# Reshaping a minibinder against a SUKH-3 immunity protein

A tryptophan sits on a loop of our target, the SUKH-3 immunity protein from Lentzea. With a nearby methionine and phenylalanine, it forms a hydrophobic patch bordered by charged side chains, and a 94-residue helical minibinder lies across it. All complexes here are computed models, and all outcomes are predictions rather than measurements.

Target sequence: MSPRFSPDVEQRLRRAGWFPGREVDTEAWRVPLEEEGFVFPDVVVRFLREFNDLYLVHDGRGVDVGRQPVEFDPTLAVGEVDRFEAWGADVGRTIAPLGELERGMFFLGMDETGEIYLVSNWAARYGVGDAGLERLLLGYRGEELPQ

Starting binder: MRKRDFEEIVNFYAELLEEFLKKLDVEPDEGKQQDIEWFLEQMQKEIDYLESILDNDDFDEDTTIKAVRAIERLKKLFENFKELLNQIEEELEE

A model of the two together, with the target as the first chain:
């Protein structure tokens, strides 16, 4: 049986306040964002139930790019429904917001399969669920979507 | 089809440059070097996209003028990122 995360990534998550079995409220953010037009697949709600409100402040060398700070807070994407919908349409998925990367320079998203995305003027995918989160936090660049 | 707010694209990279100038005041590291190399690649792709608009007869004159202006501004920002990368590389060699 494999651990969910490498020791490096687990340590970073724990420093930010994560622990196995963590659960936080989902209604306070979900209802207003759905009223704005976002659609939150069940997998995204489950992810945010575990990881929302975490702010991973880290730095240094990564695999492809630096270890960029990550903030989980889907409300940071208020006003951005059209951007997420446009990228979702390009890949045939529903992408919902997770938060931000690099102190607000990039948005993060997750689709109904659990795939994690960078969402900006361009987009990239990091992988599904724990593996995608692992790659994001290790400083992978991600697989860029066609422009 | 992607949104074509060229001023938003230029402002994004201008803000990104300002953020990384602040990071130079803290301490350069290999992660910042990796990030700027990534940004230069993304900016080149954006410039290439905008230049493709200039080659496409389907766009009106207003869109073409905005693309030309955006290309000019992005190329200046690109050079500023290259200068920042050189500064970081020099710091890391020490």
């Amino acid at each position: 049986m494999s651990p969910r995360f490498s020791p490096d990534v687990e340590q970073r998550l724990r420093r930010a306040g994560w622990f196995p079995g963590r659960e936080v409220d989902t209604e306070a953010w979900r209802v207003p964002l759905e009223e704005e037009g976002f659609v939150f697949p069940d997998v995204v709600v489950r992810f945010l139930r575990e990881f929302n409100d975490l702010y991973l402040v880290h730095d240094g060398r990564g695999v492809d790019v630096g270890r960029q700070p990550v903030e989980f807070d889907p409300t940071l994407a208020v006003g951005e429904v059209d951007r997420f919908e446009a990228w979702g349409a390009d890949v045939g998925r529903t992408i919902a917001p997770l938060g931000e990367l690099e102190r607000g320079m990039f948005f993060l998203g997750m689709d109904e399969t659990g795939e994690i995305y960078l969402v900006s003027n361009w987009a990239a995918r990091y992988g599904v669920g724990d593996a995608g989160l692992e790659r994001l936090l290790l400083g992978y660049r991600g697989e860029e979507l066609p422009q | 089809m992607r949104k074509r707010d060229f001023e938003e694209i230029v402002n994004f990279y201008a803000e990104l440059l300002e953020e990384f100038l602040k990071k130079l005041d803290v301490e350069p590291d290999e992660g910042k070097q990796q990030d700027i190399e990534w940004f230069l690649e993304q900016m080149q792709k954006e410039i290439d996209y905008l230049e493709s608009i200039l080659d496409n007869d389907d766009f009106d004159e207003d869109t073409t003028i905005k693309a030309v202006r955006a290309i000019e501004r992005l190329k200046k920002l690109f050079e500023n990122f290259k200068e920042l990368l050189n500064q970081i590389e020099e710091e890391l060699e020490e």

That tryptophan is target Trp122, and its neighbours are Met105 and Phe106. The binder meets them with Phe12 from helix 1 and Trp38 from helix 2, among others. Each mutant is compared with its parent, the best design so far, and its replacements carry forward only if it does better.

## G31N/E41A

G31N/E41A is predicted to weaken binding greatly. In helix 2, Gly31 only grazes the target, whereas Asn31 rests against target Gly60 and Arg61 and hydrogen-bonds to the latter's backbone. Ala41, however, gives up Glu41's salt bridge to target Arg141, and the binder shifts. Either the lost charge pair or crowding at position 31 could be responsible.

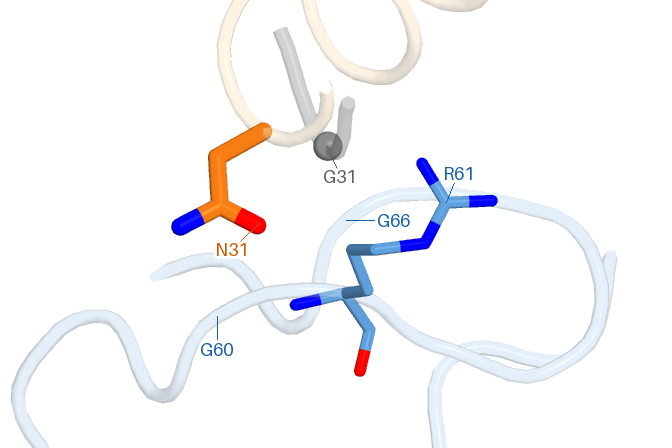
G31N beside target Gly60, Arg61 and Gly66, with the old side chain gray, the new one orange and target residues blue. These views use one predicted model apiece and draw its polar contacts as dashes; the text goes by what most predictions agree on, which may be fewer bonds.

## L16F/F39N

Predicted affinity for L16F/F39N is severely compromised. Leu16 in helix 1 and Phe39 in helix 2 cover target Met105 and Phe106, respectively. In the shifted mutant, Phe16 only brushes target Glu102 and Arg103, while Asn39 hydrogen-bonds to Glu102. In this setting, one polar bond may not repay the lost hydrophobic packing.

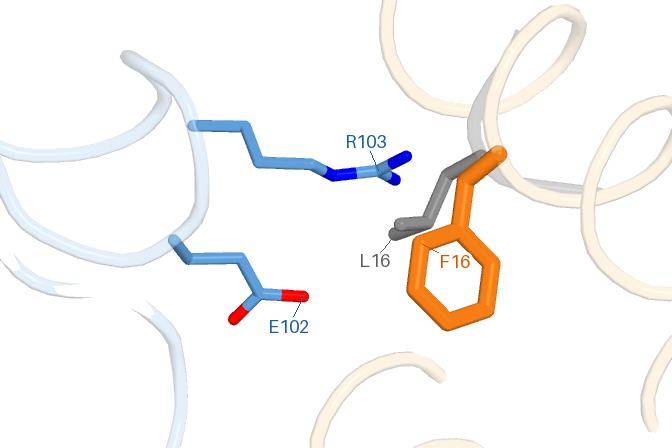
L16F near target Glu102 and Arg103, with the old binder laid onto the new pose.

## L16I/D35Y

The binder bearing L16I/D35Y is expected to engage the target far less tightly than the parent. Asp35, in helix 2, hydrogen-bonds to target Gln68 and the Gly66 backbone; Tyr35 bonds to target Glu102 and Arg103 instead. Ile16 also loses the leucine's packing against target Met105, so the cost could lie at either position.

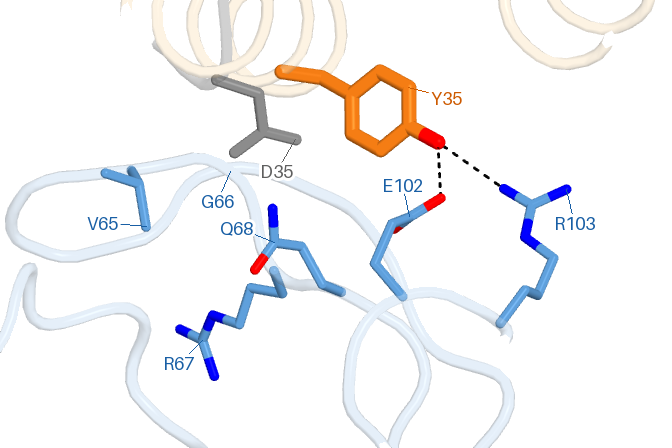
D35Y among target Gly66, Gln68, Glu102 and Arg103.

## F39I/K45Y

What F39I/K45Y does to modelled binding is weaken it. The smaller Ile39 loses target Phe106. Further along helix 2, Tyr45 leans on target Trp122 but forfeits Lys45's salt bridge to target Glu144. The binder shifts, and the new aromatic contact apparently falls short of compensating.

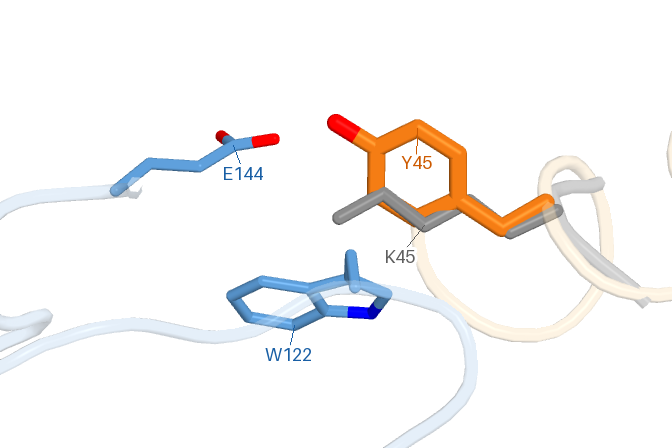
K45Y with target Trp122 and Glu144, the old binder overlaid on the new pose.

## D29S/D35F

Computed affinity for D29S/D35F is reduced. Ser29 removes a loop charge near target Asp59, and Phe35 nestles among target Val65, Leu101, Phe106 and their neighbours. Both sound helpful, but Asp35's hydrogen bonds go and the binder moves, separating Phe12 from target Met105, Trp38 from target Phe106, and Glu30 from its salt bridge with target Arg61. Local gains seem to be paid for elsewhere.

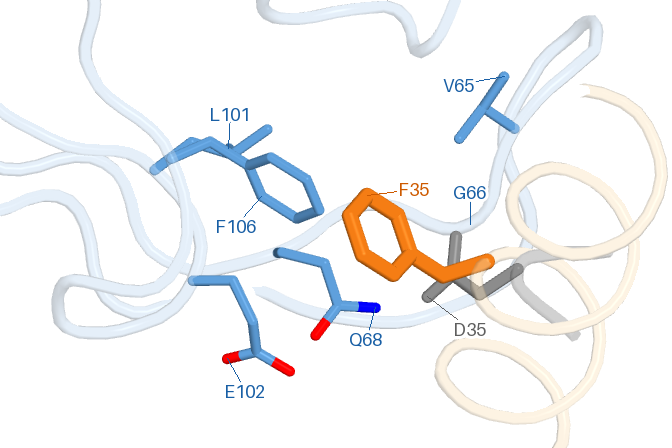
D35F among target Val65, Gly66, Gln68, Leu101, Glu102 and Phe106.

## L16F/D35H

With L16F/D35H, the binder is predicted to hold less tightly than the parent. The pose shifts, and Phe16 lies against target Arg103 rather than Met105. His35 hydrogen-bonds to target Glu102 but, like tyrosine and phenylalanine, does not reproduce the aspartate's bonds to target Gly66 and Gln68.

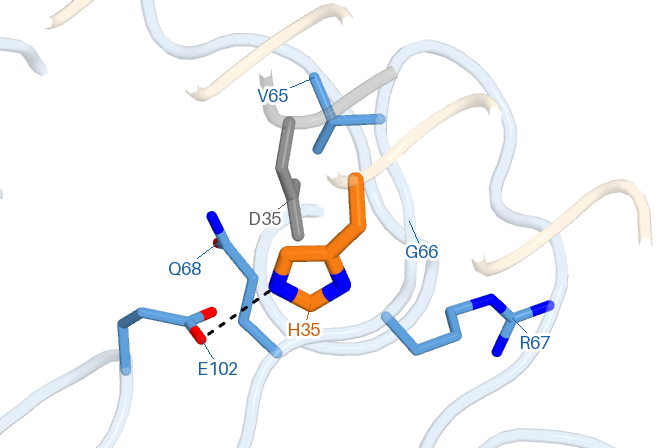
D35H beside target Gly66, Gln68 and Glu102.

## E15D/D29P

E15D/D29P sharply weakens predicted binding. In the parent, Glu15 of helix 1 hardly reaches target Met105, and Asp29 lies near target Asp59. The mutant cannot be placed reliably, so contacts offer no explanation. Proline may constrain the loop, or aspartate may destabilize the helix.

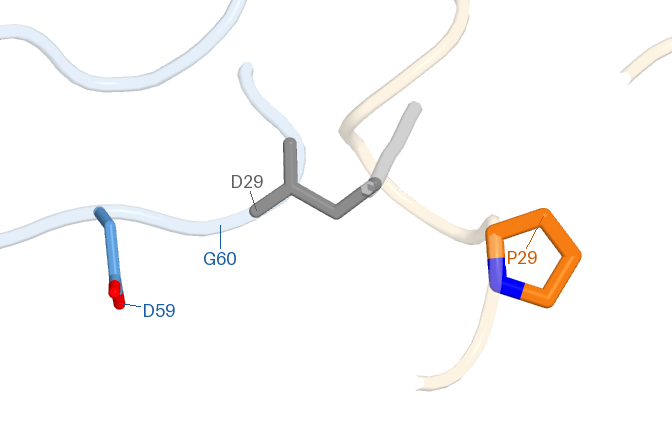
D29P with target Asp59 and Gly60.

## F20Y/F39M

Expected affinity for F20Y/F39M is compromised. In helix 1, Phe20 rests against target Glu102, but Tyr20 finds no lasting partner. Met39 loses target Phe106 and merely skims Glu102 as the binder shifts. Even conservative replacements can remove contacts without supplying new ones.

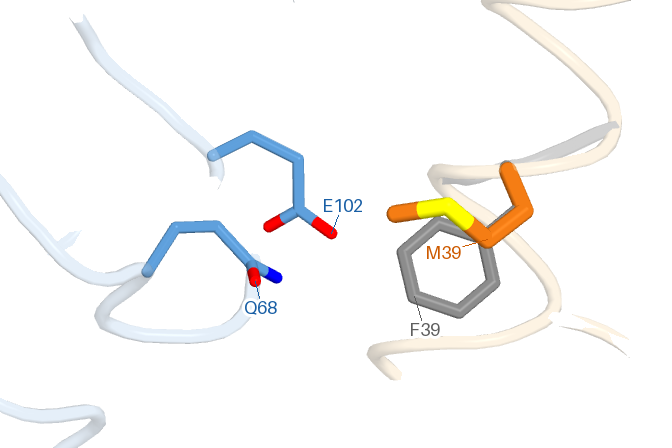
F39M near target Gln68 and Glu102, with the old binder superimposed on the new pose.

## F20K/F39N

The binder bearing F20K/F39N is predicted to engage more tightly, and it becomes the parent. Lys20 forms a salt bridge with target Glu102, although it also approaches the positive Arg103. Asn39 hydrogen-bonds to the same glutamate and packs against target Met105. The binder resettles, and its Met1 backbone gains hydrogen bonds to target Arg83, Met105 and Ser120.

Polar partners plausibly suit target Glu102 better than a phenyl ring does. Asn39 also appeared in a much poorer mutant, so its value may depend on its company, and neither replacement earns the credit alone.

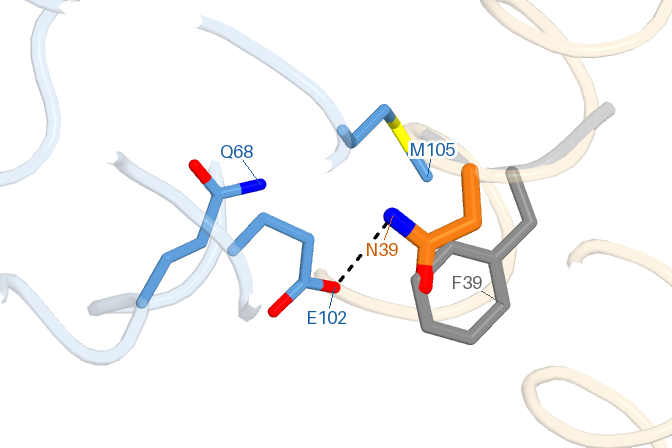
F39N with target Gln68, Glu102 and Met105, the old binder laid onto the new pose.

## D29S/Q87E

D29S/Q87E leaves predicted binding about as it is. Neither binder position, 29 in the loop or 87 in helix 3, holds a steady target contact before or after. Binder Lys3 loses a hydrogen bond to the target Gly79 backbone at no evident cost. The parent stays.

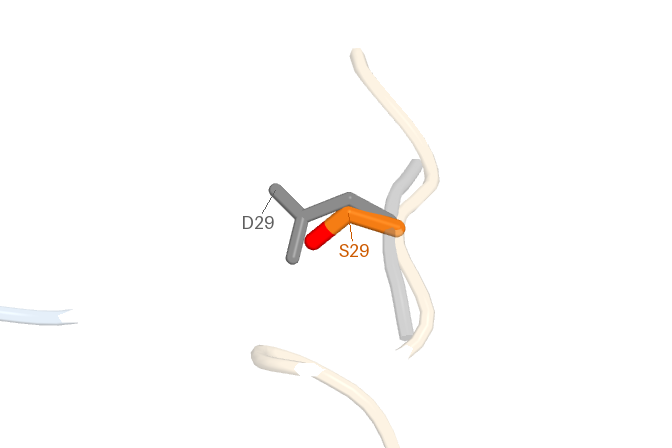
D29S, with no target residue close enough to draw.

## R2S/N39S

Modelled affinity for R2S/N39S is essentially unaltered. In the N-terminal loop, Ser2 surrenders Arg2's salt bridge to target Glu100 and its packing against target Phe107. Ser39 loses the asparagine's hold on target Glu102 and Met105, and binder Met1 loses its hydrogen bonds. The contacts do not explain why so much loss is tolerated. Neither serine is kept.

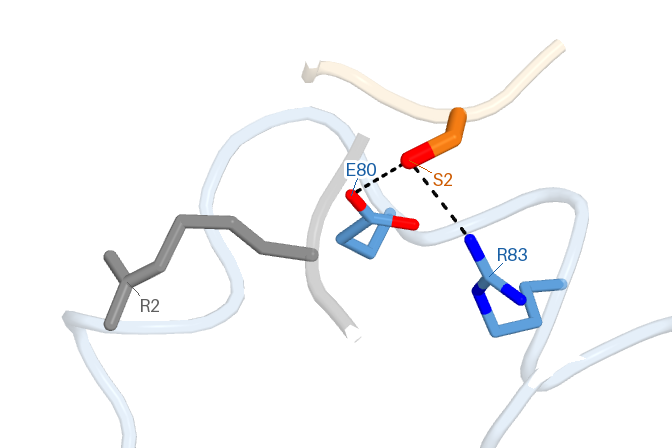
R2S near target Glu80 and Arg83, with the old binder overlaid on the new pose.

## E19D/D35F

With E19D/D35F, the binder is expected to hold far less tightly than the parent. Shortening Glu19 in helix 1 costs its salt bridge to target Arg103. Phe35 again finds target Val65, Leu101 and Phe106, but the binder adopts a different pose. Perhaps the ring fits only by displacing the rest of the interface.

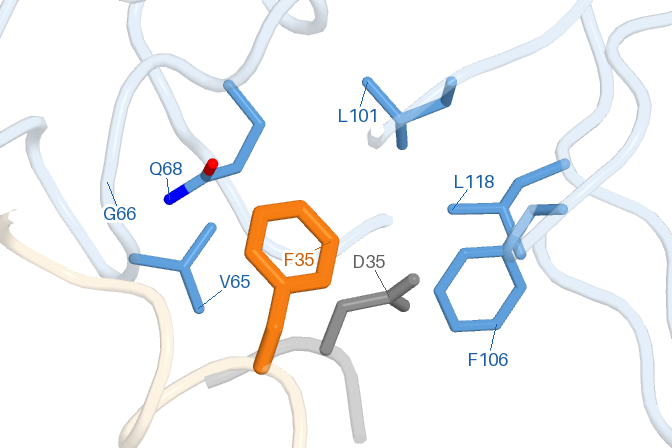
D35F among target Val65, Gln68, Leu101 and Phe106, with the old binder laid onto the new pose.

## R4K/L16F

R4K/L16F strengthens predicted binding, and this mutant becomes the parent. In the N-terminal loop, Arg4 only grazes target Gly104, and Lys4 has no steady partner. Leu16 scarcely reaches target Glu102, Arg103 and Met105, whereas the larger Phe16 packs against them all.

The contacts point to Phe16, though no mutant isolates it. L16F appeared in two poorer mutants of the starting design, where leucine already packed against target Met105. The shift accompanying F20K/F39N may have made room for a ring.

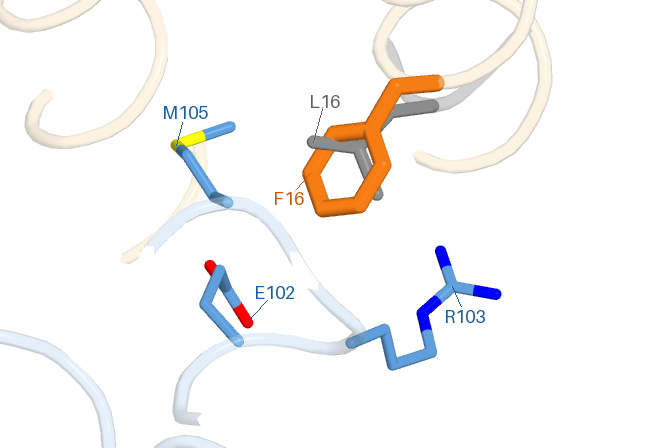
L16F beside target Glu102, Arg103 and Met105.

## D5S/M43A

Computed affinity for D5S/M43A falls steeply. Neither Asp5 in the loop nor Met43 in helix 2 steadily touches the target, and nor do their replacements. Yet binder Trp38 loses target Phe106, and binder Asn39 and Gln42 lose target Met105. The effect looks indirect, perhaps because Met43 helps position helix 2.

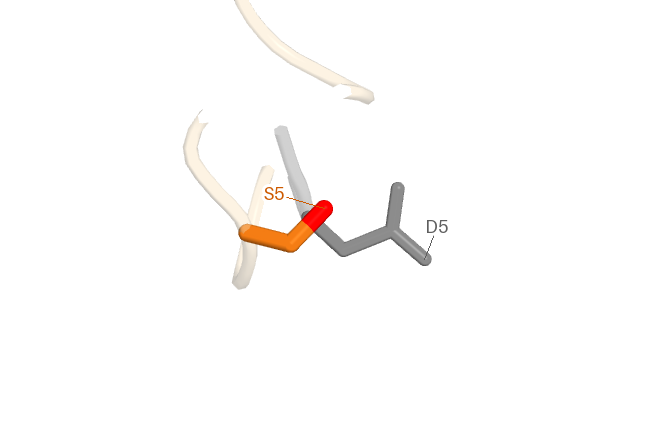
D5S, with no target residue near enough to show.

## E19Q/K20P

The binder bearing E19Q/K20P is predicted to engage far less tightly than the parent. Two adjacent salt bridges disappear, from Glu19 to target Arg103 and from Lys20 to target Glu102. Proline, which lacks a backbone amide hydrogen, probably also distorts helix 1.

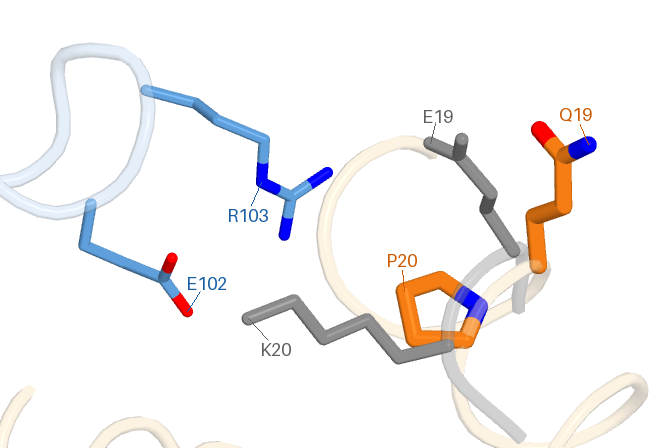
E19Q/K20P beside target Glu102 and Arg103.

## R4K/L16F/F20K/F39N and what the target wants

The best design carries R4K/L16F/F20K/F39N. It is predicted to bind far better than the start, with a confidently modelled interface.

Final binder: MRKKDFEEIVNFYAEFLEEKLKKLDVEPDEGKQQDIEWNLEQMQKEIDYLESILDNDDFDEDTTIKAVRAIERLKKLFENFKELLNQIEEELEE

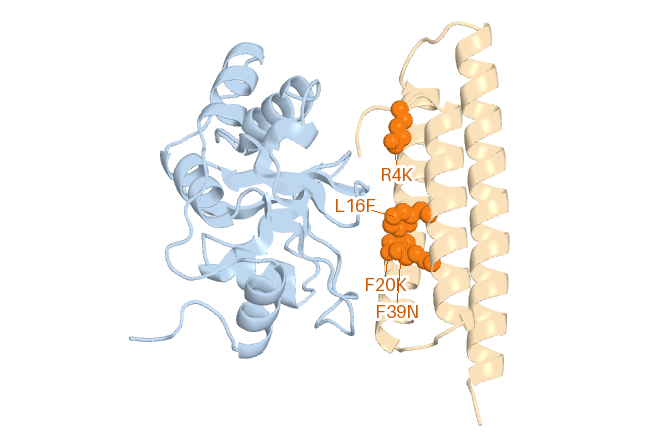
The final complex, with the target pale blue, the binder pale orange and side chains that differ from the start as orange spheres.

The predictions favor an aromatic centre: binder Phe12 and Phe16 against target Met105, and binder Trp38 against target Val65, Phe106, Trp122 and Arg141. Phe12 and Trp38 are never replaced, so their importance is inferred from contacts alone.

Around that centre, they favor complementary charges. Binder Glu19 and Lys20 pair with target Arg103 and Glu102, while binder Glu30, Glu41 and Lys45 pair with target Arg61, Arg141 and Glu144. Alongside Lys20, a small polar side chain suits binder position 39, whereas the contacts of Arg2 and the hydrogen bonds of Met1 appear dispensable.

The predictions disfavor mutants with a ring at binder position 35, proline at 20 or 29, a trimmed Met43, or broken salt bridges at 19, 20, 41 or 45. Each warning comes from paired replacements, so judge a side chain together with its neighbours and the pose they produce.